The starting design is a 66-residue minibinder that lays its second and third helices against a DinB-like domain-containing protein from unclassified Gemmatimonadota.

Target: MTIARNRITRELPPQITECLDLLDEAQIWWRPNDGSNAVGNLVIHLCGATRHFLGRGVGGSDYVRDRDGEFAERGPIPTSALRTLLGGTVAEADRVIAALTPERLLEPVRGIDAPMTVLQCLMRMSHHWAYHTGQIVFVTKLLREGSVSDLFRRTMVK

Starting design: QSFEEIVEEIVEENREDLDSPEAIEDLVDQLAAAIDSAAGGLSPEEIEARFDAGLEFLEVIEERFQ

The predicted pose of the binder on its target:
Amino acid sequence: MTIARNRITRELPPQITECLDLLDEAQIWWRPNDGSNAVGNLVIHLCGATRHFLGRGVGGSDYVRDRDGEFAERGPIPTSALRTLLGGTVAEADRVIAALTPERLLEPVRGIDAPMTVLQCLMRMSHHWAYHTGQIVFVTKLLREGSVSDLFRRTMVK
Amino acid sequence: QSFEEIVEEIVEENREDLDSPEAIEDLVDQLAAAIDSAAGGLSPEEIEARFDAGLEFLEVIEERFQ
């Protein structure tokens, strides 16, 4: 479980925070076309998915997700509010994963409408973080011409 | 057949399609199913070790398709 915890709480979130620091608010809500999501949408979506699957499904919180609202959002939302949301989401994920024992991995998640084990949930969330971090970094590089750390420069925690 | 060999076969079977969200979710589900089907007779610690190995392979796949 150490790998999943490090990816979600240590390796990927700083790349997202760096992107939020480089972009102004207009850029955070910019969309290349009507079929694409802004950086702001991707941050909100990643946090909503994490709070739903890890916070509620694994950790037993009472979070109620509004998935459609994650993608419908257009701002204005202060960037500081997005940083606060991200920080709170990462802290909850860290607590939930840190409290897991190996015996929980094959147990079903609970309190959400998803027939999956804790193991499957963690694997999906680990990839989901990598996928959306990659999208956020790509859009940021597009708008800021290569000013962000490379997702592929990350390494496993020693 | 070792678990690492099973994971390598799953990855190789999916190699040409691993550039979409749906294909990667299917790979994750296949890795999780491989661990679950092997779980009989394994301690929780052995299951965790297979989980960590599965994530290591997933990370390698993610780096290839950057």

The binder's V28, F51 and L55 gather around target M123, while acidic side chains meet target R7, R124 and the N-terminus. All structures and binding effects here are model predictions, and experiments might disagree.

Binder D29 bonds to target Q120 and R124, and binder E56 touches target I3. Is a variant with D29->R and E56->D worth making? No, it is predicted to bind worse. No reliable pose emerges. Arginine facing R124 may be repelled, though either mutation could be responsible.

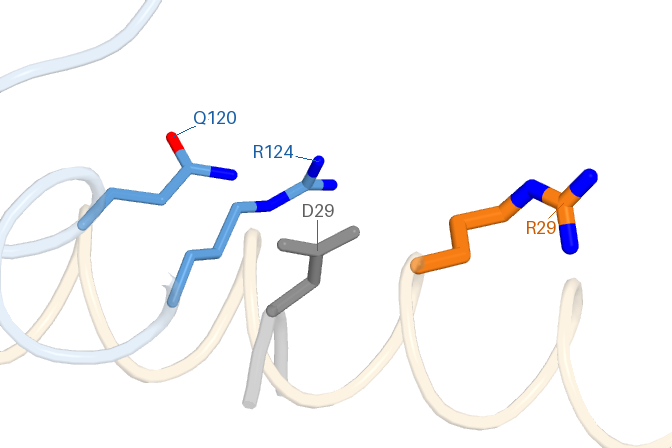
D29->R overlaid on the earlier pose near Q120 and R124, with the old side chain gray, the new one orange and target residues blue. In every panel, a dashed line is a polar contact in that particular model; some don't hold up in repeat predictions, and the text doesn't count them.

Binder E25, in helix 2, has no stable target contact. Does E25->Q help or harm? It helps predicted binding and becomes the incumbent, the best design so far. Glutamine only grazes target R124 and H127, and contacts elsewhere both form and fade, leaving the gain unexplained.

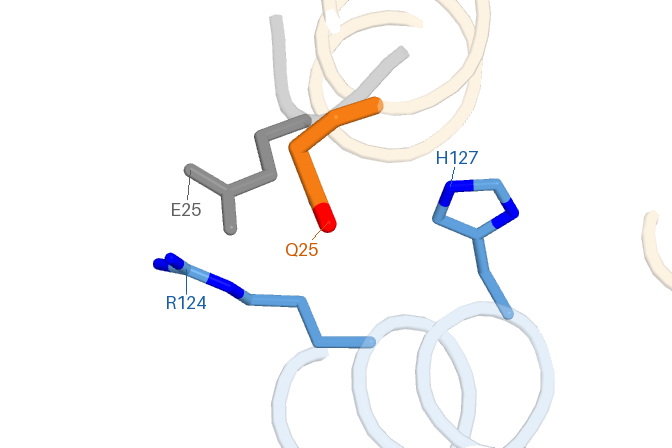
E25->Q near target R124 and H127.

In helix 3, binder E62 bonds to target R7 and H127, and E63 touches target F152. Does binding drop with E62->N and E63->R? Yes, the prediction falls sharply. The model cannot place the binder reliably, perhaps because this end loses negative charge near R7.

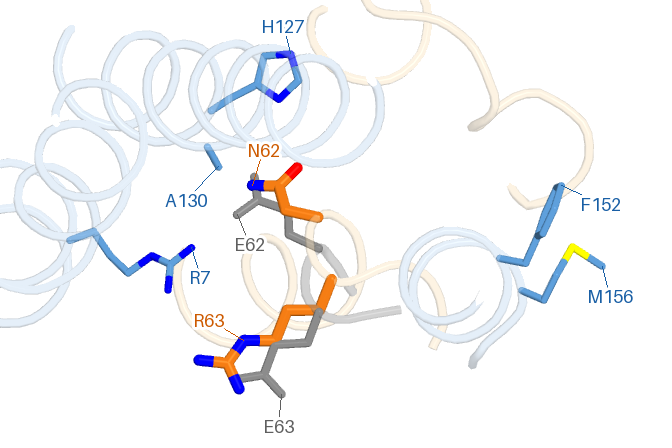
E62->N and E63->R with target R7, H127 and F152.

Binder F51 nestles among target M1, A4, L105, L119, L122 and M123. Is F51->M worth making? Likely yes: predicted binding improves, and it becomes the incumbent. Methionine keeps these neighbours except A4, and binder I47 now reaches L105. A flexible chain may fit this hydrophobic patch better than a rigid ring.

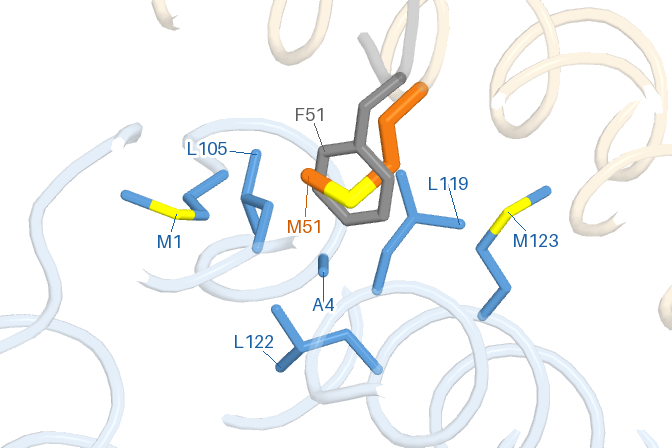
F51->M among target M1, L105, L119, L122 and M123.

Binder D29 and E62 form salt bridges with target R124 and R7, respectively. Do D29->P and E62->K help or harm? They greatly harm predicted binding. No dependable pose remains. Both acids disappear, and proline may also distort helix 2.

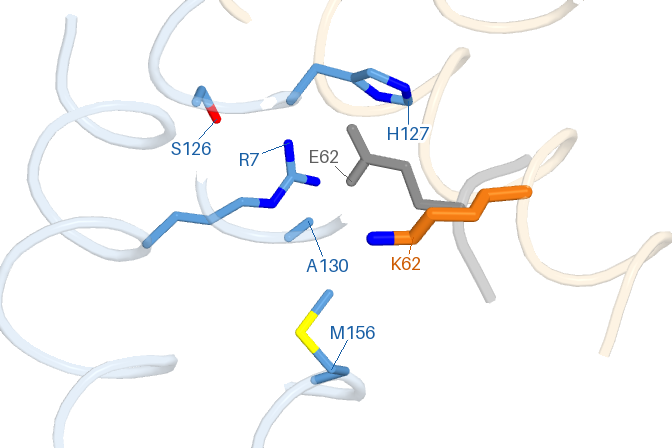
E62->K with target R7, H127 and A130.

Binder P44 rests against target P102 and E103, while E48 touches P102 and L105 and hydrogen-bonds to M1's backbone. Does binding drop with P44->E and E48->P? Yes, steeply in the model. The pose becomes uncertain. Proline could disrupt helix 3, and the new glutamate could repel E103.

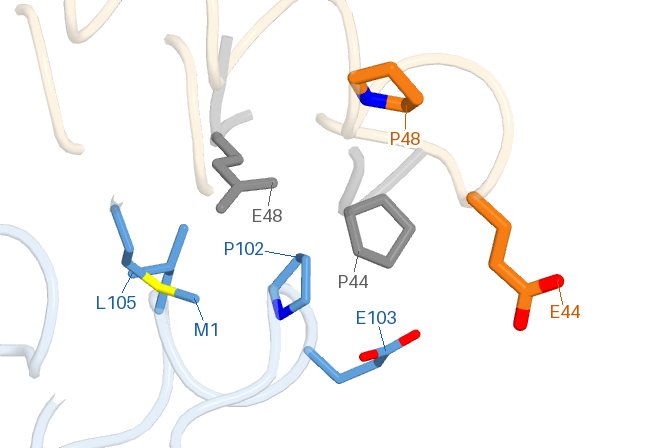
P44->E and E48->P overlaid on the earlier pose near target M1, P102, E103 and L105.

Binder D29 hydrogen-bonds to target Q120 and pairs with R124. Is D29->E worth making? No, it is predicted to bind worse. Glutamate keeps the salt bridge but loses Q120, and binder V28 leaves R124. Length, as well as charge, seems to matter here.

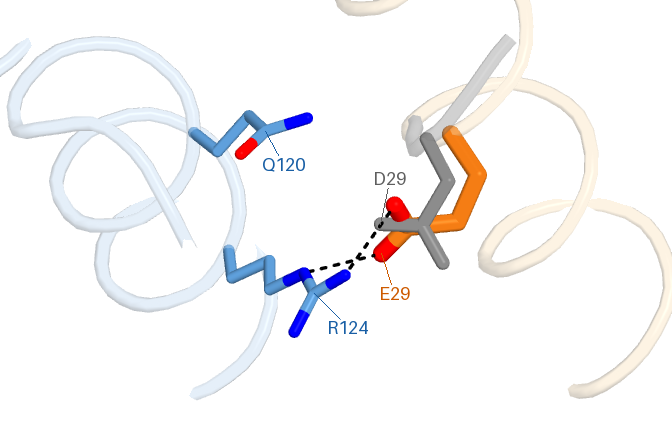
D29->E beside target Q120 and R124.

Binder D36, in helix 2, touches target L106, while L58, in helix 3, grazes M123. Do D36->L and L58->V help or harm? They help in the model, giving a new incumbent. L36 settles against target L119 and Q120, binder A39 meets L106, and V58 has no lasting contact. Replacing a charge beside hydrophobic residues plausibly helps, but the two effects cannot be separated.

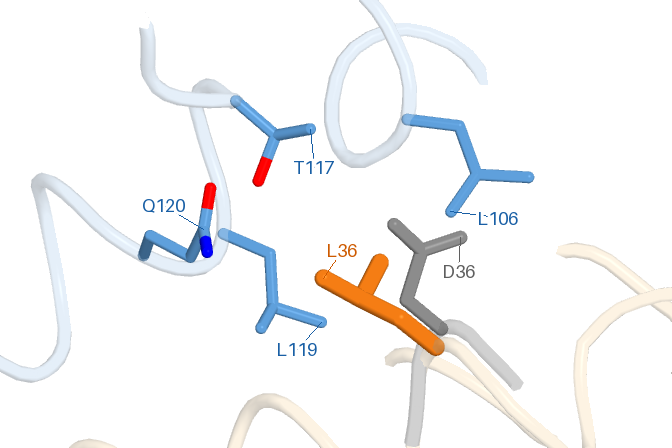
D36->L near target L106, L119 and Q120.

Binder D52 hydrogen-bonds to the backbone of target M1, T2 and I3. Does binding drop with D52->E? No, the prediction holds steady, and the incumbent stays. Glutamate loses the M1 bond but keeps those to T2 and I3, which apparently suffices.

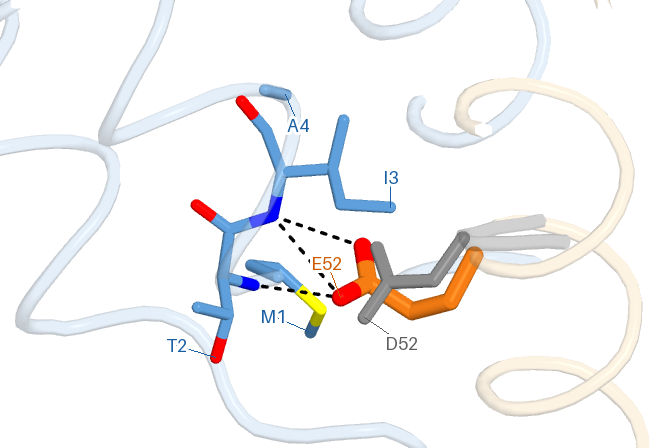
D52->E beside target M1, T2 and I3.

Binder D52 holds the target's N-terminal backbone, and E59 pairs with target R7 near E11. Is a variant with D52->M and E59->D worth making? No, it is predicted to bind far worse. The pose shifts, and although D59 retains the salt bridge, M52 merely touches I3. Methionine cannot replace aspartate's hydrogen bonds, a likely but unisolated cause.

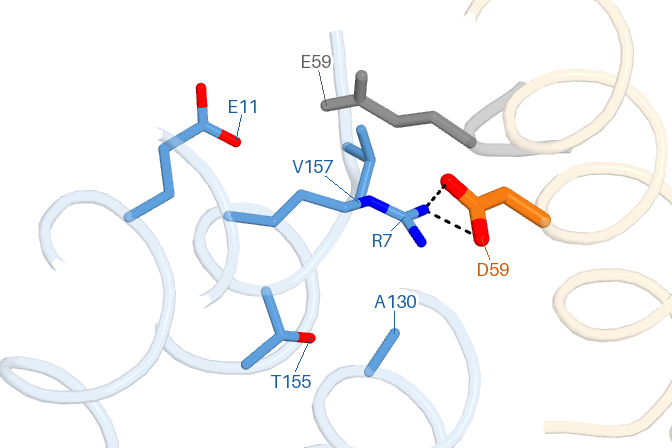
E59->D near target R7 and E11.

Binder E48 bonds to target M1 and touches P102 and L105, while E63 touches M156. Do E48->L and E63->V help or harm? They harm predicted binding. L48 loses M1, V63 keeps M156, and binder D52 loses some grip on M1 and T2. Leucine's bulk may disturb that neighbouring anchor, or the lost charge at 63 may matter.

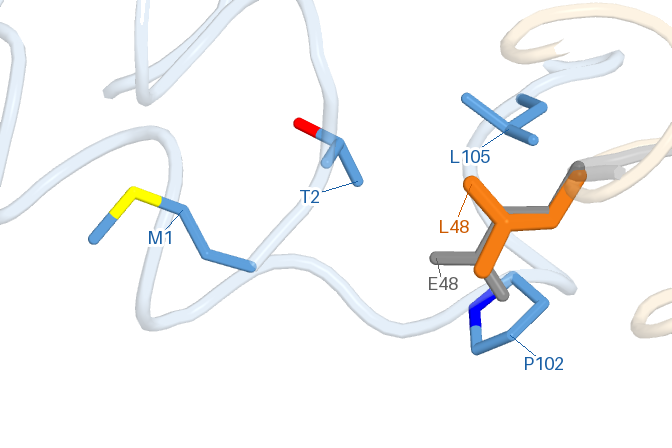
E48->L with target M1, T2, P102 and L105.

In helix 2, binder I24 touches target H127, and V28 touches M123 and H127. Does binding drop with I24->L and V28->F? Yes, predicted binding drops heavily. Both keep their partners, but binder E62 loses its H127 hydrogen bond, and I35 and L55 lose contacts. The large ring may wedge the surfaces apart, though leucine could contribute.

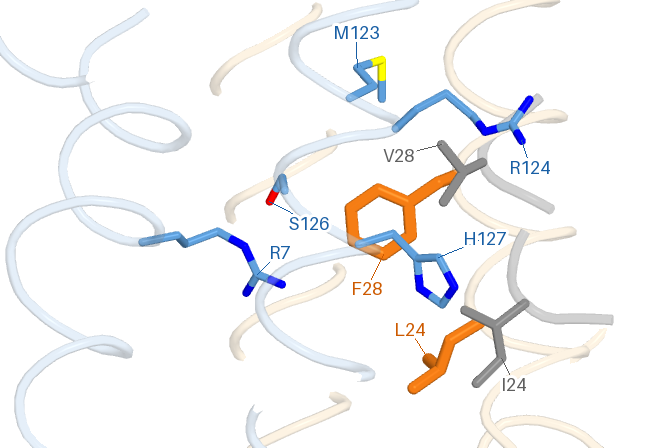
I24->L and V28->F near target M123, S126 and H127.

Binder I24 leans on target H127. Is I24->V worth making? Probably not, since predicted binding is about the same. Valine still reaches H127, suggesting that the extra carbon is dispensable.

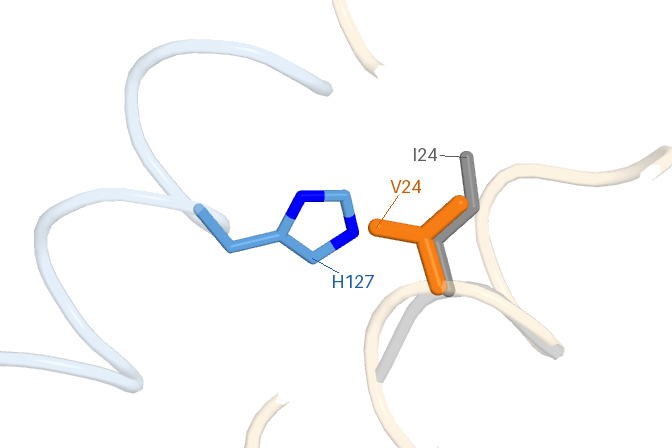
I24->V beside target H127.

Binder E62 bonds to target R7 and H127, and E63 lies against M156. Do E62->K and E63->K help or harm? They severely harm predicted binding. K62 only brushes H127 and A130, and K63 has no steady partner. Every variant lacking E62 has fared badly, suggesting that its acid matters, though none changes it alone.

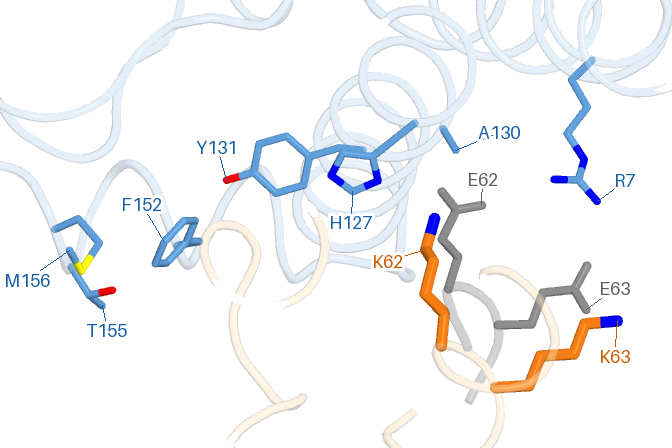
E62->K and E63->K near target R7, H127, A130 and M156.

Binder P21 touches target Y131, while E59 pairs with R7 but sits near the like-charged E11. Does binding drop with P21->G and E59->V? No, it climbs in the model, and this step supplies a new incumbent. G21's backbone hydrogen-bonds to H127, V59 rests against R7, and binder E63 picks up a salt bridge to R7. Relief from E11's repulsion, the new backbone bond, or both could explain the gain.

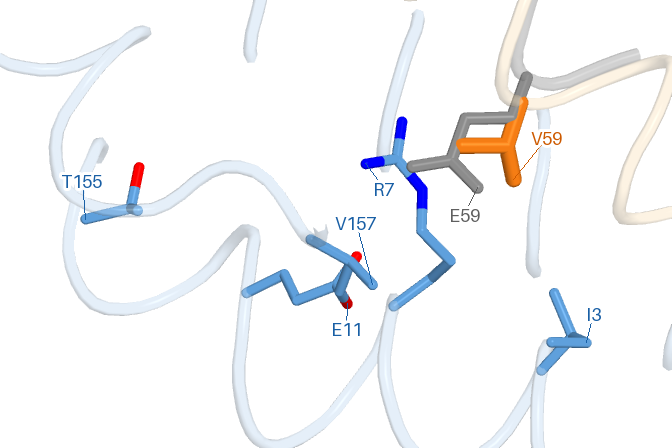
E59->V near target R7 and E11.

Binder D52 still bonds to the backbone of target M1, T2 and I3. Is D52->E worth making on this incumbent? Probably not, as predicted binding again barely changes. Glutamate keeps the T2 and I3 bonds, so either acid seems adequate.

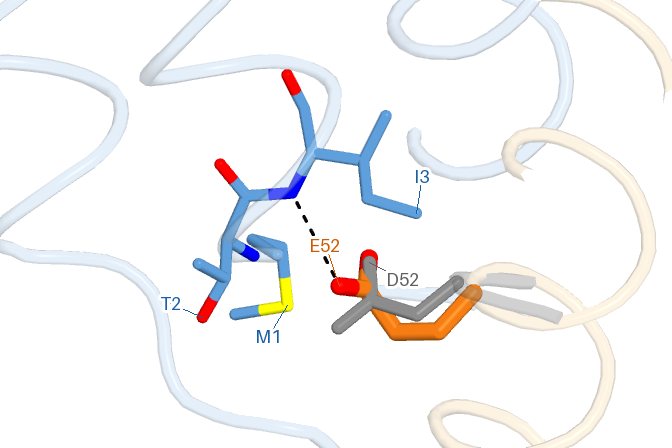
D52->E against target M1, T2 and I3.

Binder E48 hydrogen-bonds to target M1 and contacts P102 and L105. Does E48->A help or harm? Neither, really, according to the model, so the incumbent stays. Alanine retains only P102. The M1 bond thus appears dispensable, and its loss alone is unlikely to explain the earlier setback involving leucine.

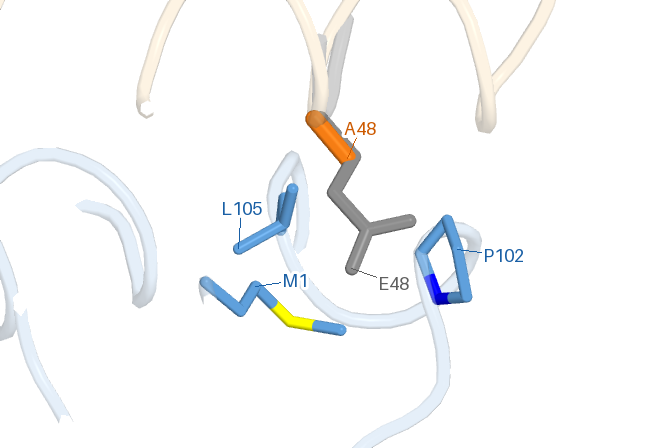
E48->A near target M1, P102 and L105.

Binder E56, in helix 3, touches target I3. Does binding drop with E56->G? No, it is predicted to stay level, and the incumbent stands. Glycine hardly reaches I3, suggesting that this contact contributes little.

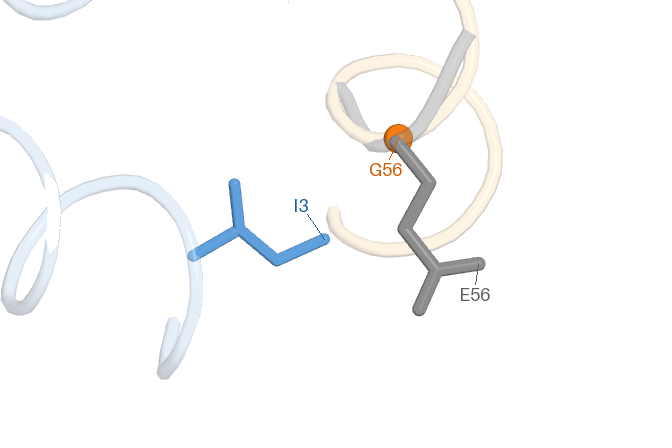
E56->G beside target I3.

The best design carries P21->G, E25->Q, D36->L, F51->M, L58->V and E59->V. It has a confidently modelled interface and is predicted to bind far better than the start.

Final design: QSFEEIVEEIVEENREDLDSGEAIQDLVDQLAAAILSAAGGLSPEEIEARMDAGLEFVVVIEERFQ

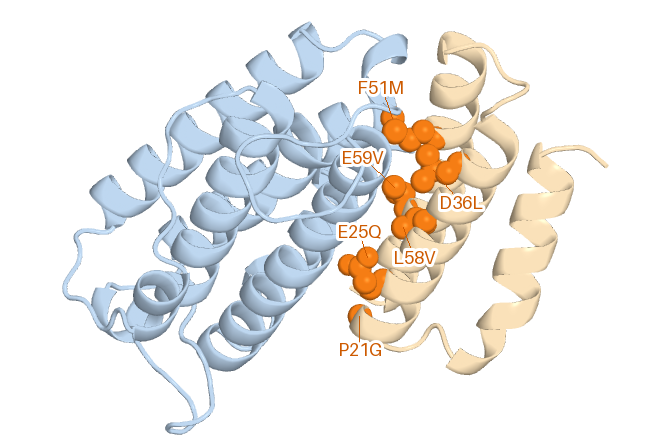
The final complex, with the target pale blue, the binder pale orange and side chains that differ from the start as orange spheres.

Against this target, the predictions favor a hydrophobic centre over L105, L119, L122 and M123, with flexible methionine at binder position 51, supported by V28, L36, I47 and L55. Around it they favor well-placed acids: aspartate at 29 for target R124, aspartate or glutamate at 52 for the N-terminal backbone, and glutamate at 62 for R7 and H127. Glutamine is preferred to glutamate at 25, and glycine at 21 with valine at 59 is favored as a pair. Positions 24, 48 and 56 tolerate smaller residues.

The predictions argue against lengthening D29. Less certainly, because these mutations came in pairs, they also argue against positive charges facing the target's arginines, prolines within the binding helices, a bulky ring at 28 and a nonpolar side chain at 52.